# Designing a minibinder against CutA

The target is the divalent-cation tolerance protein CutA from Actinomycetes.

Target sequence: MTEYVQVVTTTDSEHAAGELARGVVDARLGACVQVVPIRSFFRWEGGVQDEQEWQLQIKTSRDRVAELREHLEEQHNYDVPEIIAVPIVTGNDEYLSWVKEETTP

Starting binder sequence: HNEEEIREELIKLIQRLLRKAVRMVNHMAEEGNDEELVEEFREEIEAIAEEAEDEDLGLAERREIIARLFRLNYEMRRIFKHHLEAQ

Predicted structure:
């Protein structure tokens, strides 16, 4: 099992993404949060929507993922947000060590 | 499946949705949304919170509160997003 994980969540404004990103780092639930503007297509109320969204890519330690997910569920401005985890198969040692340090409470 | 477990889950969800509603309306106020609109949302949040405090609510009533909160939070998010884009 991997020791490091990227958690992905998406919100509907740059402001909401920034607020959420800051909270994740301040709580030591993520070492780095990258915010990426994205274009989302999904079916809603009988039609395919085409919306601008902002994706947060959160680098964290596997042992923090459960608390990070609870934090995002609580703090996210969506009622039922997308929150998914992707394993980090490998990475450079110094960077991953820093991720561990910054996600230690 | 267990009715008591379902009731507890609905209570937790209602409280989370209420907290999200309060945070959203506070963000709307902080970012300069229309004061009358913000006040209307605050009043509705308070009304829902008062209704949700009734310990005797059944499961159907709790689901109706949840549906009201989904609609309220969706409306606030849509308005706030539009407001930020107009900035």
């Amino acid at each position: 099992m991997t020791e490091y994980v990227q958690v992905v969540t998406t919100t509907d404004s740059e402001h909401a993404a920034g607020e959420l990103a800051r909270g994740v780092v301040d709580a030591r639930l993520g070492a780095c949060v990258q915010v990426v503007p994205i274009r989302s297509f999904f079916r809603w109320e009988g039609g395919v929507q085409d919306e601008q969204e902002w994706q947060l890519q959160i680098k964290t330690s596997r042992d923090r993922v459960a608390e990070l997910r609870e934090h995002l569920e609580e703090q996210h401005n969506y009622d039922v947000p997308e929150i998914i985890a992707v394993p980090i198969v490998t990475g450079n040692d110094e960077y991953l060590s820093w991720v561990k340090e910054e996600t230690t409470p | 499946h267990n009715e008591e477990e379902i009731r507890e889950e609905l209570i937790k969800l209602i409280q989370r949705l209420l907290r999200k509603a309060v945070r959203m309306v506070n963000h709307m106020a902080e970012e300069g949304n229309d004061e009358e609109l913000v006040e209307e949302f605050r009043e509705e949040i308070e009304a829902i919170a008062e209704e949700a405090e009734d310990e005797d609510l059944g499961l159907a009533e709790r689901r109706e509160i949840i549906a009201r909160l989904f609609r309220l939070n969706y409306e606030m998010r849509r308005i706030f997003k539009h407001h930020l884009e107009a900035q």

All structures and binding outcomes here are predictions, with no affinity measurements behind them.

## Variant 1: R23S

Q: The starting design is the first template. Its Arg23, on helix 1, forms a salt bridge with the target's Glu74 and hydrogen-bonds to that residue's backbone. What does R23S do?

A: The variant comes out behind in the prediction, and no reliable bound arrangement emerges. Serine is probably too short to reach Glu74, and it has no charge to pair with the carboxylate.

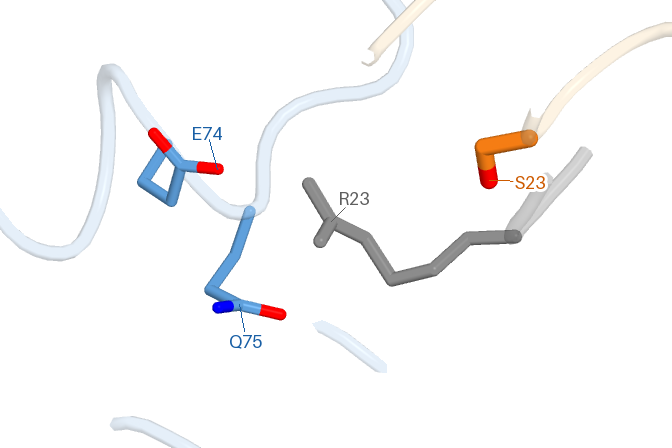
R23S beside the target's Glu74 and Gln75, with the old side chain in gray, the new one in orange and target residues in blue. Here and below, any dashes link polar atoms that lie close in one sampled model; some don't hold up in repeat predictions, and the text doesn't count them.

## Variant 2: H27D

Q: One turn along helix 1, the binder's His27 only grazes the target's Glu19. How does H27D fare?

A: It comes out far ahead in the prediction and becomes the template. Asp27 rests against the target's His15 and hydrogen-bonds to it, while the binder's Met24 gains contact with the target's Asn77. These gains appear to outweigh having a negative charge near Glu19.

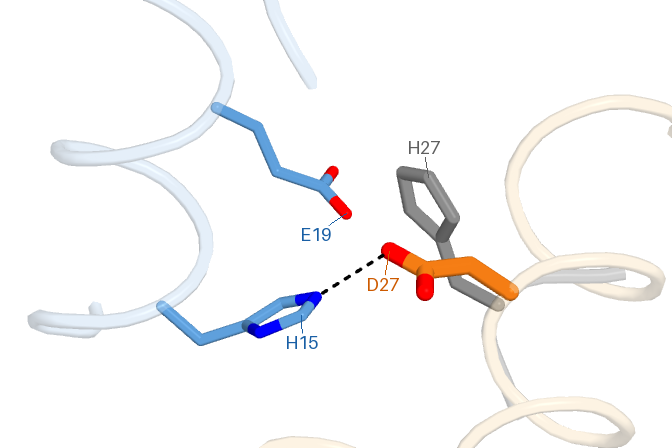
H27D with the target's His15 and Glu19.

## Variant 3: D27T and F70I

Q: The binder's Asp27 bonds to the target's His15, and Phe70, on helix 3, lies against the target's loop residue Asp79. What follows from D27T with F70I?

A: The prediction puts this variant behind. Thr27 only skims His15, Ile70 hardly reaches Asp79, and the binder's Met24 leaves the target's Asn77. Both sites loosen, so either mutation could be responsible.

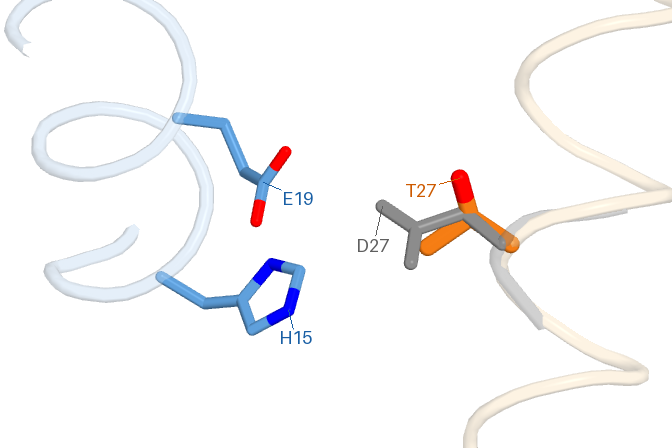
D27T with the target's His15 and Glu19.

## Variant 4: D27N and R77Q

Q: The binder's Arg77, on helix 3, forms a salt bridge with the target's Asp12, leans on Asn77 and Tyr78, and bonds to the Asn77 backbone. What if R77Q joins D27N, which alters the partner of the target's His15?

A: The pair falls far behind in the prediction. Gln77 still touches Asp12 and Tyr78 but loses the salt bridge and backbone bond. Asn27 lets go of His15 and merely brushes the target's Glu19. Neutral amides seem poor substitutes for these charges, though the two effects cannot be separated.

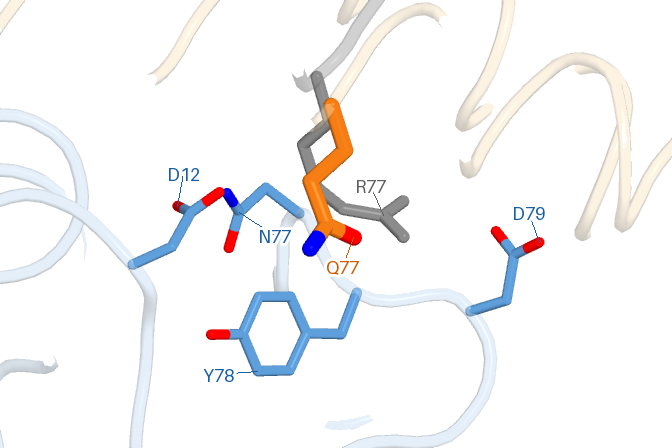
R77Q with the target's Asp12, Asn77, Tyr78 and Asp79.

## Variant 5: L17N and R23H

Q: On helix 1, Leu17 touches the target's Asp79, while Arg23 holds Glu74 and rests on Gln75. Where do L17N and R23H leave the design?

A: They leave it far behind in the prediction, without a dependable docking position. Histidine is shorter than arginine and mostly neutral, so losing the Glu74 salt bridge is a plausible cause, as with R23S. The part played by Asn17 is unknown.

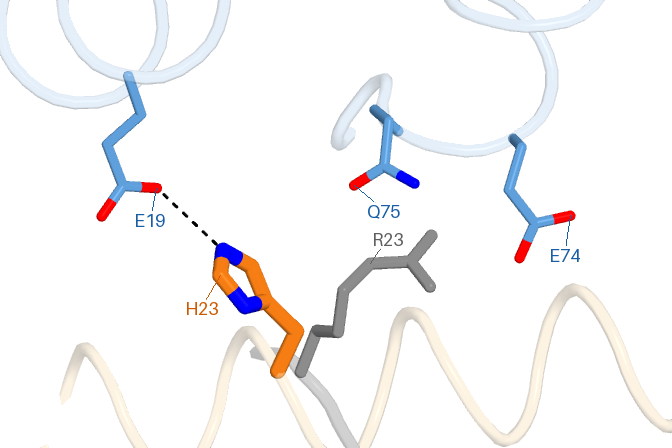
R23H with the target's Glu19, Glu74 and Gln75.

## Variant 6: D27H and F70R

Q: D27H returns the binder's partner for the target's His15 to its original identity, and F70R replaces the ring lying on the target's Asp79 with a positive side chain. What is the result?

A: This variant comes out far behind in the prediction. His27 touches His15 without a hydrogen bond, and Arg70 touches Asp79 without a salt bridge. The binder's Lys20 loses its Asp79 contact and Glu74 backbone bond, and its Asn73 stops bonding to Asp79. Undoing H27D probably contributes, and Arg70 may also disturb its neighbors.

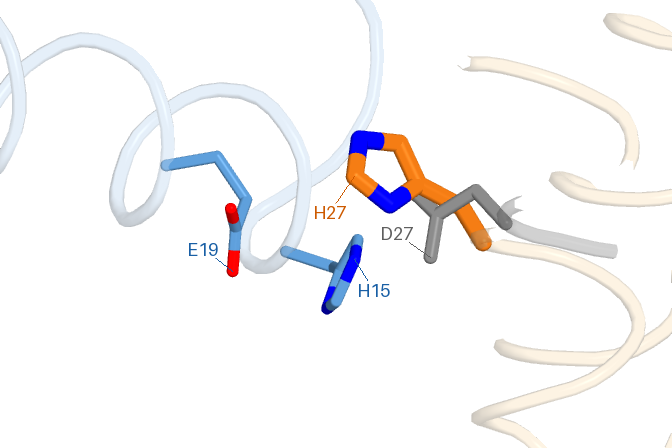
D27H with the target's His15 and Glu19.

## Variant 7: I6E

Q: Ile6, early in the binder's helix 1, has no lasting contact with the target. Does I6E matter?

A: The prediction has it about level, and the template stays. Glu6 makes no lasting contact either, which probably explains why so different a side chain is tolerated.

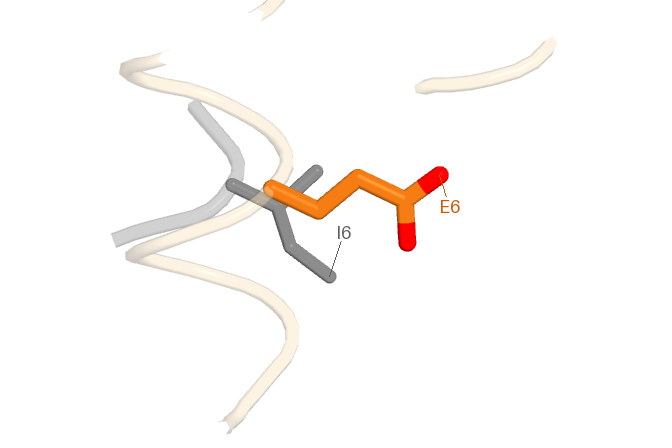
I6E, with no target residue near enough to draw.

## Variant 8: K20V and R23Y

Q: Lys20, on helix 1, hydrogen-bonds to the backbone of the target's Glu73, Glu74, His76 and Tyr78, and touches Asp79. Arg23 pairs with Glu74. How do K20V and R23Y perform?

A: They land far behind in the prediction, with no trustworthy complex. Lysine's ammonium group suits the backbone carbonyls exposed where a target helix ends, and valine's side chain cannot bond to them. Tyrosine also removes the charge at position 23, so both mutations may hurt.

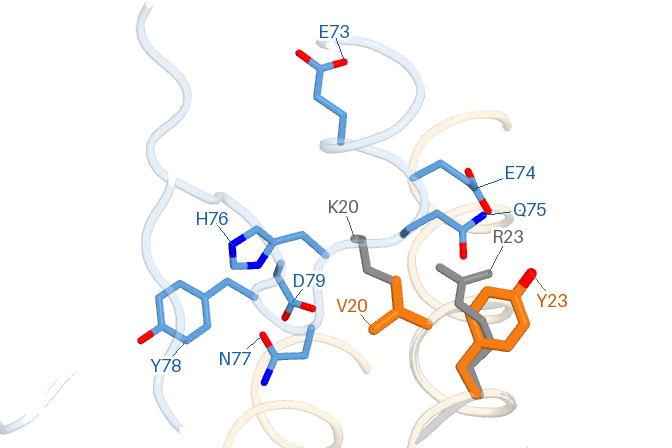
K20V and R23Y laid onto the template's pose, with target residues Glu73 through Asp79.

## Variant 9: L17R and K20L

Q: The binder's Leu17 touches the target's Asp79, and Lys20 bonds to the nearby target backbone. What happens when L17R and K20L move the positive charge along helix 1?

A: The variant ends up far behind in the prediction and finds no convincing placement. Leucine cannot make lysine's backbone bonds, and a charge at position 17 apparently does not compensate. Arg17 could also be harmful in itself.

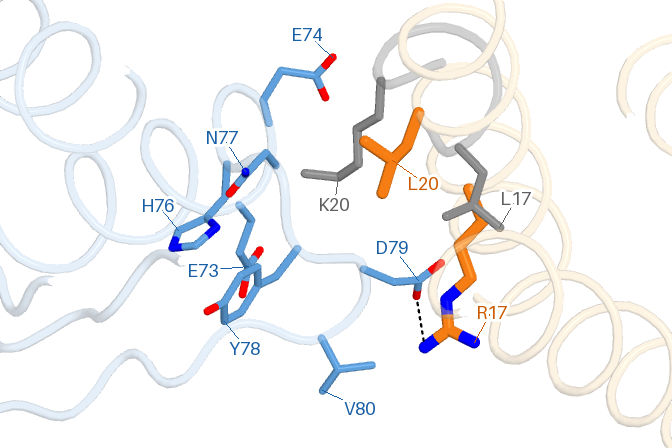
K20L and L17R with the target's Glu73, Glu74 and His76 through Val80.

## Variant 10: R16P and R77Y

Q: Arg16, on helix 1, forms salt bridges with the target's Glu70, Glu73 and Glu74, while the binder's Arg77 pairs with the target's Asp12. What comes of R16P with R77Y?

A: Together they come out far behind in the prediction, and the binding mode is unresolved. Each removes a positive charge facing acidic residues, and proline may also distort the helix. Any of these could account for the drop.

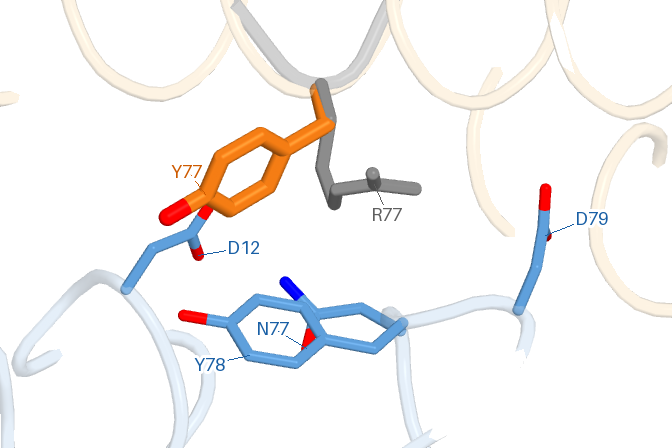
R77Y laid onto the template's pose, with the target's Asp12, Asn77, Tyr78 and Asp79.

## Variant 11: F70W

Q: The binder's Phe70 lies against the target's Asp79. What does the larger ring of F70W do there?

A: It sends the design far behind in the prediction, with no reliable fit to the target. Tryptophan keeps the aromatic character, so its bulk or shape is the likely problem beside this loop.

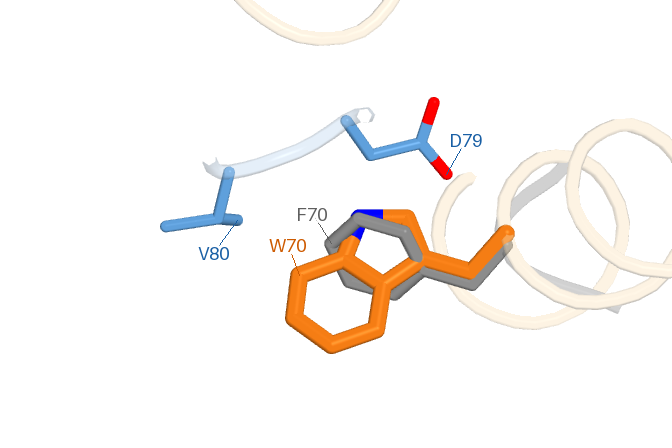
F70W laid onto the template's pose, with the target's Asp79 and Val80.

## Variant 12: R16Y

Q: The binder's Arg16 faces the target's Glu70, Glu73 and Glu74. How does R16Y alone compare?

A: Far behind is where the prediction places it, without a settled complex. Tyrosine cannot form salt bridges, and its rigid ring may fit poorly where a flexible arginine reaches among the glutamates.

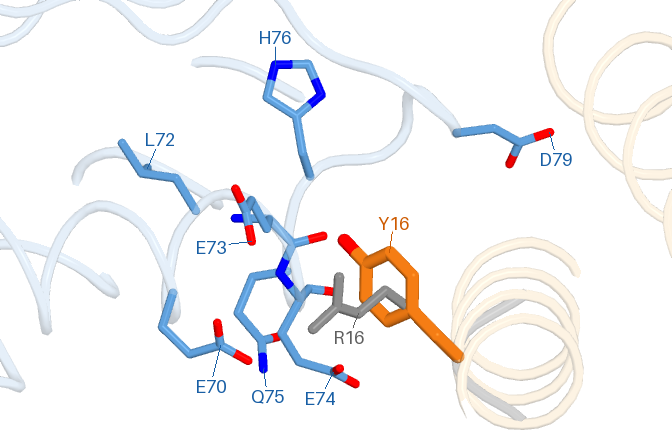
R16Y laid onto the template's pose, with target residues including Glu70, Glu73 and Glu74.

## Variant 13: L17S

Q: The binder's Leu17 sets a hydrocarbon side chain against the target's Asp79. What is the effect of L17S?

A: The variant comes out ahead in the prediction and is the new template, carrying H27D and L17S. Ser17 hydrogen-bonds to Asp79, and a small hydroxyl plausibly suits that carboxylate better than leucine does. Asn17 and Arg17 are polar too, but each came with the loss of a charged residue.

Other contacts shift. The binder's Arg78 gains a salt bridge with Glu51 on a target strand. Lys20 settles against His76 while giving up its Asp79 contact and Glu74 backbone bond. Asp27 loses its hydrogen bond to His15, so that bond seems dispensable here.

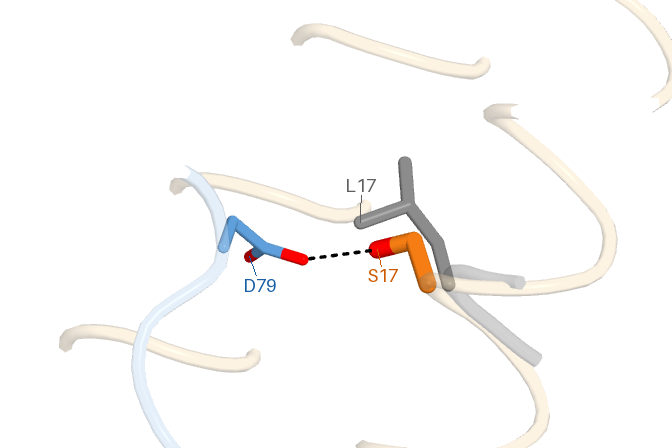
L17S with the target's Asp79.

## Variant 14: F70S

Q: The binder's Phe70 now covers the target's Asp79 and Val80. How does a serine fare here, through F70S?

A: It comes out behind in the prediction. Ser70 scarcely reaches Asp79 and loses Val80. Taken with F70W, this suggests that phenylalanine is about the right size to fill the space.

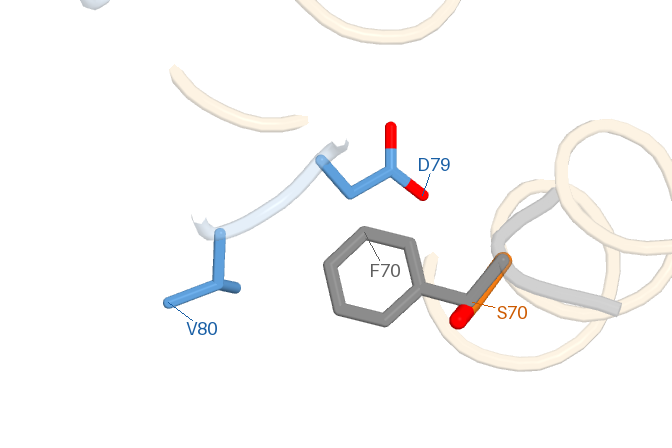
F70S with the target's Asp79 and Val80.

## Variant 15: E31H and H82A

Q: Glu31, on helix 1, only brushes the target's His15, and His82, on helix 3, has no persistent target contact. What do E31H and H82A bring?

A: The prediction puts them ahead, and both join the template. His31 still only brushes His15, Ala82 stays clear of the target, and the binder's Lys20 gains contact with Glu74. These contacts do little to explain the gain, and neither mutation can be credited alone.

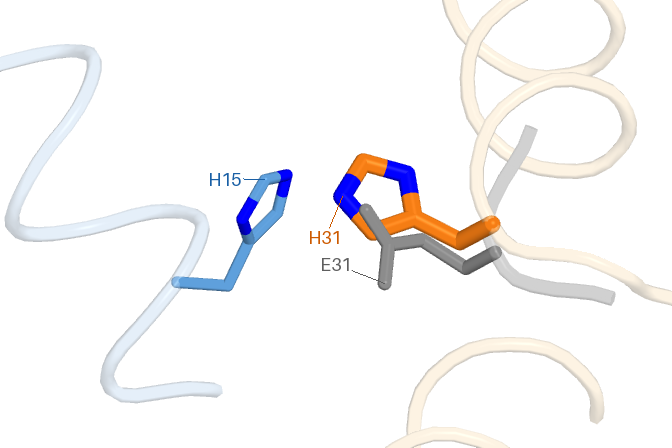
E31H with the target's His15.

## Variant 16: Q15E and R62L

Q: Neither Gln15 on helix 1 nor Arg62 on helix 3 keeps contact with the target. Do Q15E and R62L change anything?

A: The variant finishes roughly even in the prediction and is not carried forward. Neither new residue engages the target, although the binder's Asn73 now rests against Asp79. Making the binder more negative at these sites seems to matter little.

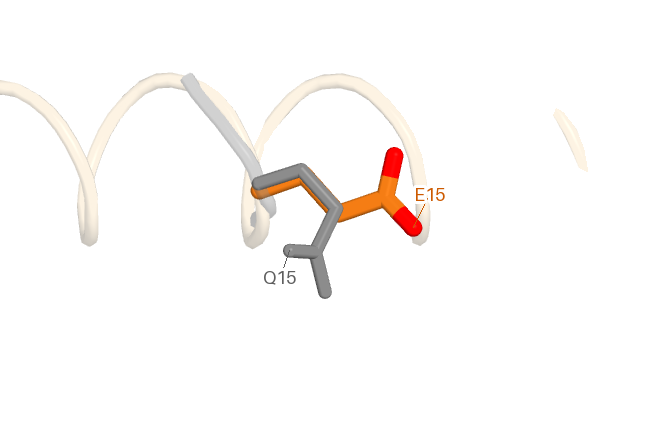
Q15E, with no target residue within drawing range.

## Variant 17: R19L

Q: Arg19, on helix 1, forms a salt bridge with the target's Glu74. How does R19L turn out?

A: It drops behind in the prediction. Leu19 makes no lasting target contact, and the binder's Lys20 and Arg23 lose, respectively, their close contact and salt bridge with Glu74. Arg19 therefore appears to help hold its neighbors in place.

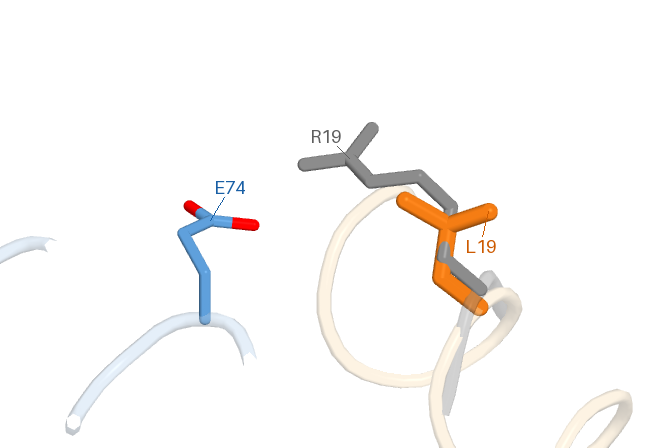
R19L with the target's Glu74.

## Variant 18: R16L and R78N

Q: The binder's Arg16 lies along the target's Glu73 and Glu74, pairing with Glu73, and its Arg78, on helix 3, pairs with Glu51. What about R16L with R78N?

A: This combination comes out behind in the prediction. Leu16 keeps only a contact with Glu74, and Asn78 disengages. The binder's Lys20 slips off Glu74, and Lys81 loses a backbone bond to the target's Gln52. The binder's Asn73 and Arg77 make gains at the target loop, but the lost salt bridges probably count for more.

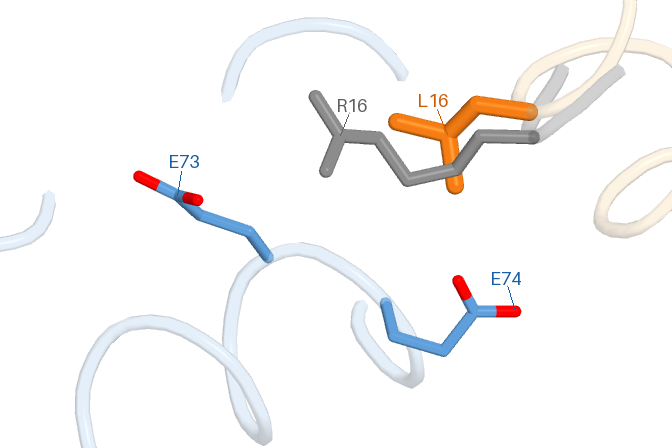
R16L with the target's Glu73 and Glu74.

## Variant 19: R16Y

Q: In the current template, Arg16 still pairs with the target's Glu73 and touches Glu74. How does R16Y do in this background?

A: Once more it comes out far behind in the prediction, with no credible docked structure. The variant containing Leu16 also lacks the charge yet stays docked, which hints that tyrosine's bulk adds to the cost.

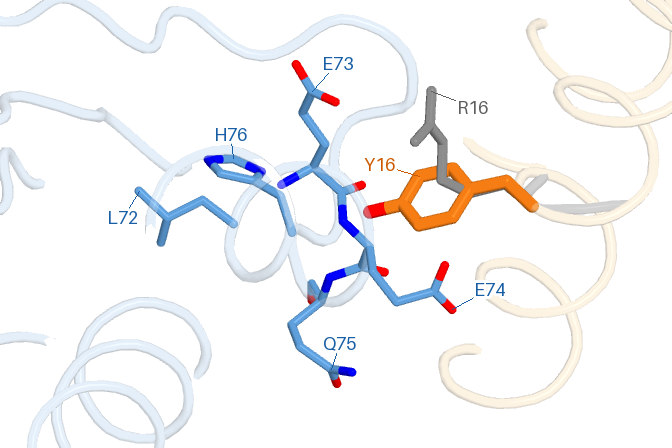
R16Y laid onto the template's pose, with target residues Leu72 through His76.

## The resulting design

The best design overall is variant 15, which carries L17S, H27D, E31H and H82A. It comes out far ahead of the start in the prediction, with a confidently modelled interface.

Final binder sequence: HNEEEIREELIKLIQRSLRKAVRMVNDMAEHGNDEELVEEFREEIEAIAEEAEDEDLGLAERREIIARLFRLNYEMRRIFKAHLEAQ

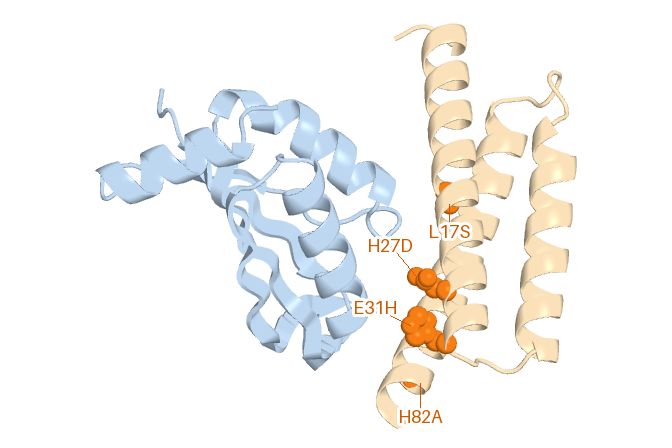
The final complex, with the target in pale blue, the binder in pale orange and the side chains that differ from the start as orange spheres.

## What CutA wants from a binder

The predictions favor long, positive side chains on helix 1: Arg16, Arg19 and Arg23 for the target's Glu73 and Glu74, and Lys20 for the backbone where that target helix turns into a loop. Around the target's Asp79, they favor hydrogen bonds from the binder's Ser17 and Asn73, with Phe70 covering Asp79 and Val80.

Aspartate is favored at binder position 27, near the target's His15, although its hydrogen bond does not persist and the reason remains uncertain. His31 and Ala82 are supported only as a pair.

On helix 3, the modelled interface uses Arg77 and Arg78 to pair with the target's Asp12 and Glu51, though both are changed only alongside other mutations. The binder's Lys81 bonds to the target's Gln52 backbone, and Phe80 and Leu84 rest on His15, but these positions are untested.

The predictions argue against removing the positive charges that face the target, placing tyrosine at position 16, or making position 70 much larger or smaller. Binder positions 6, 15 and 62 tolerate the changes tried, but offer no predicted gain in binding.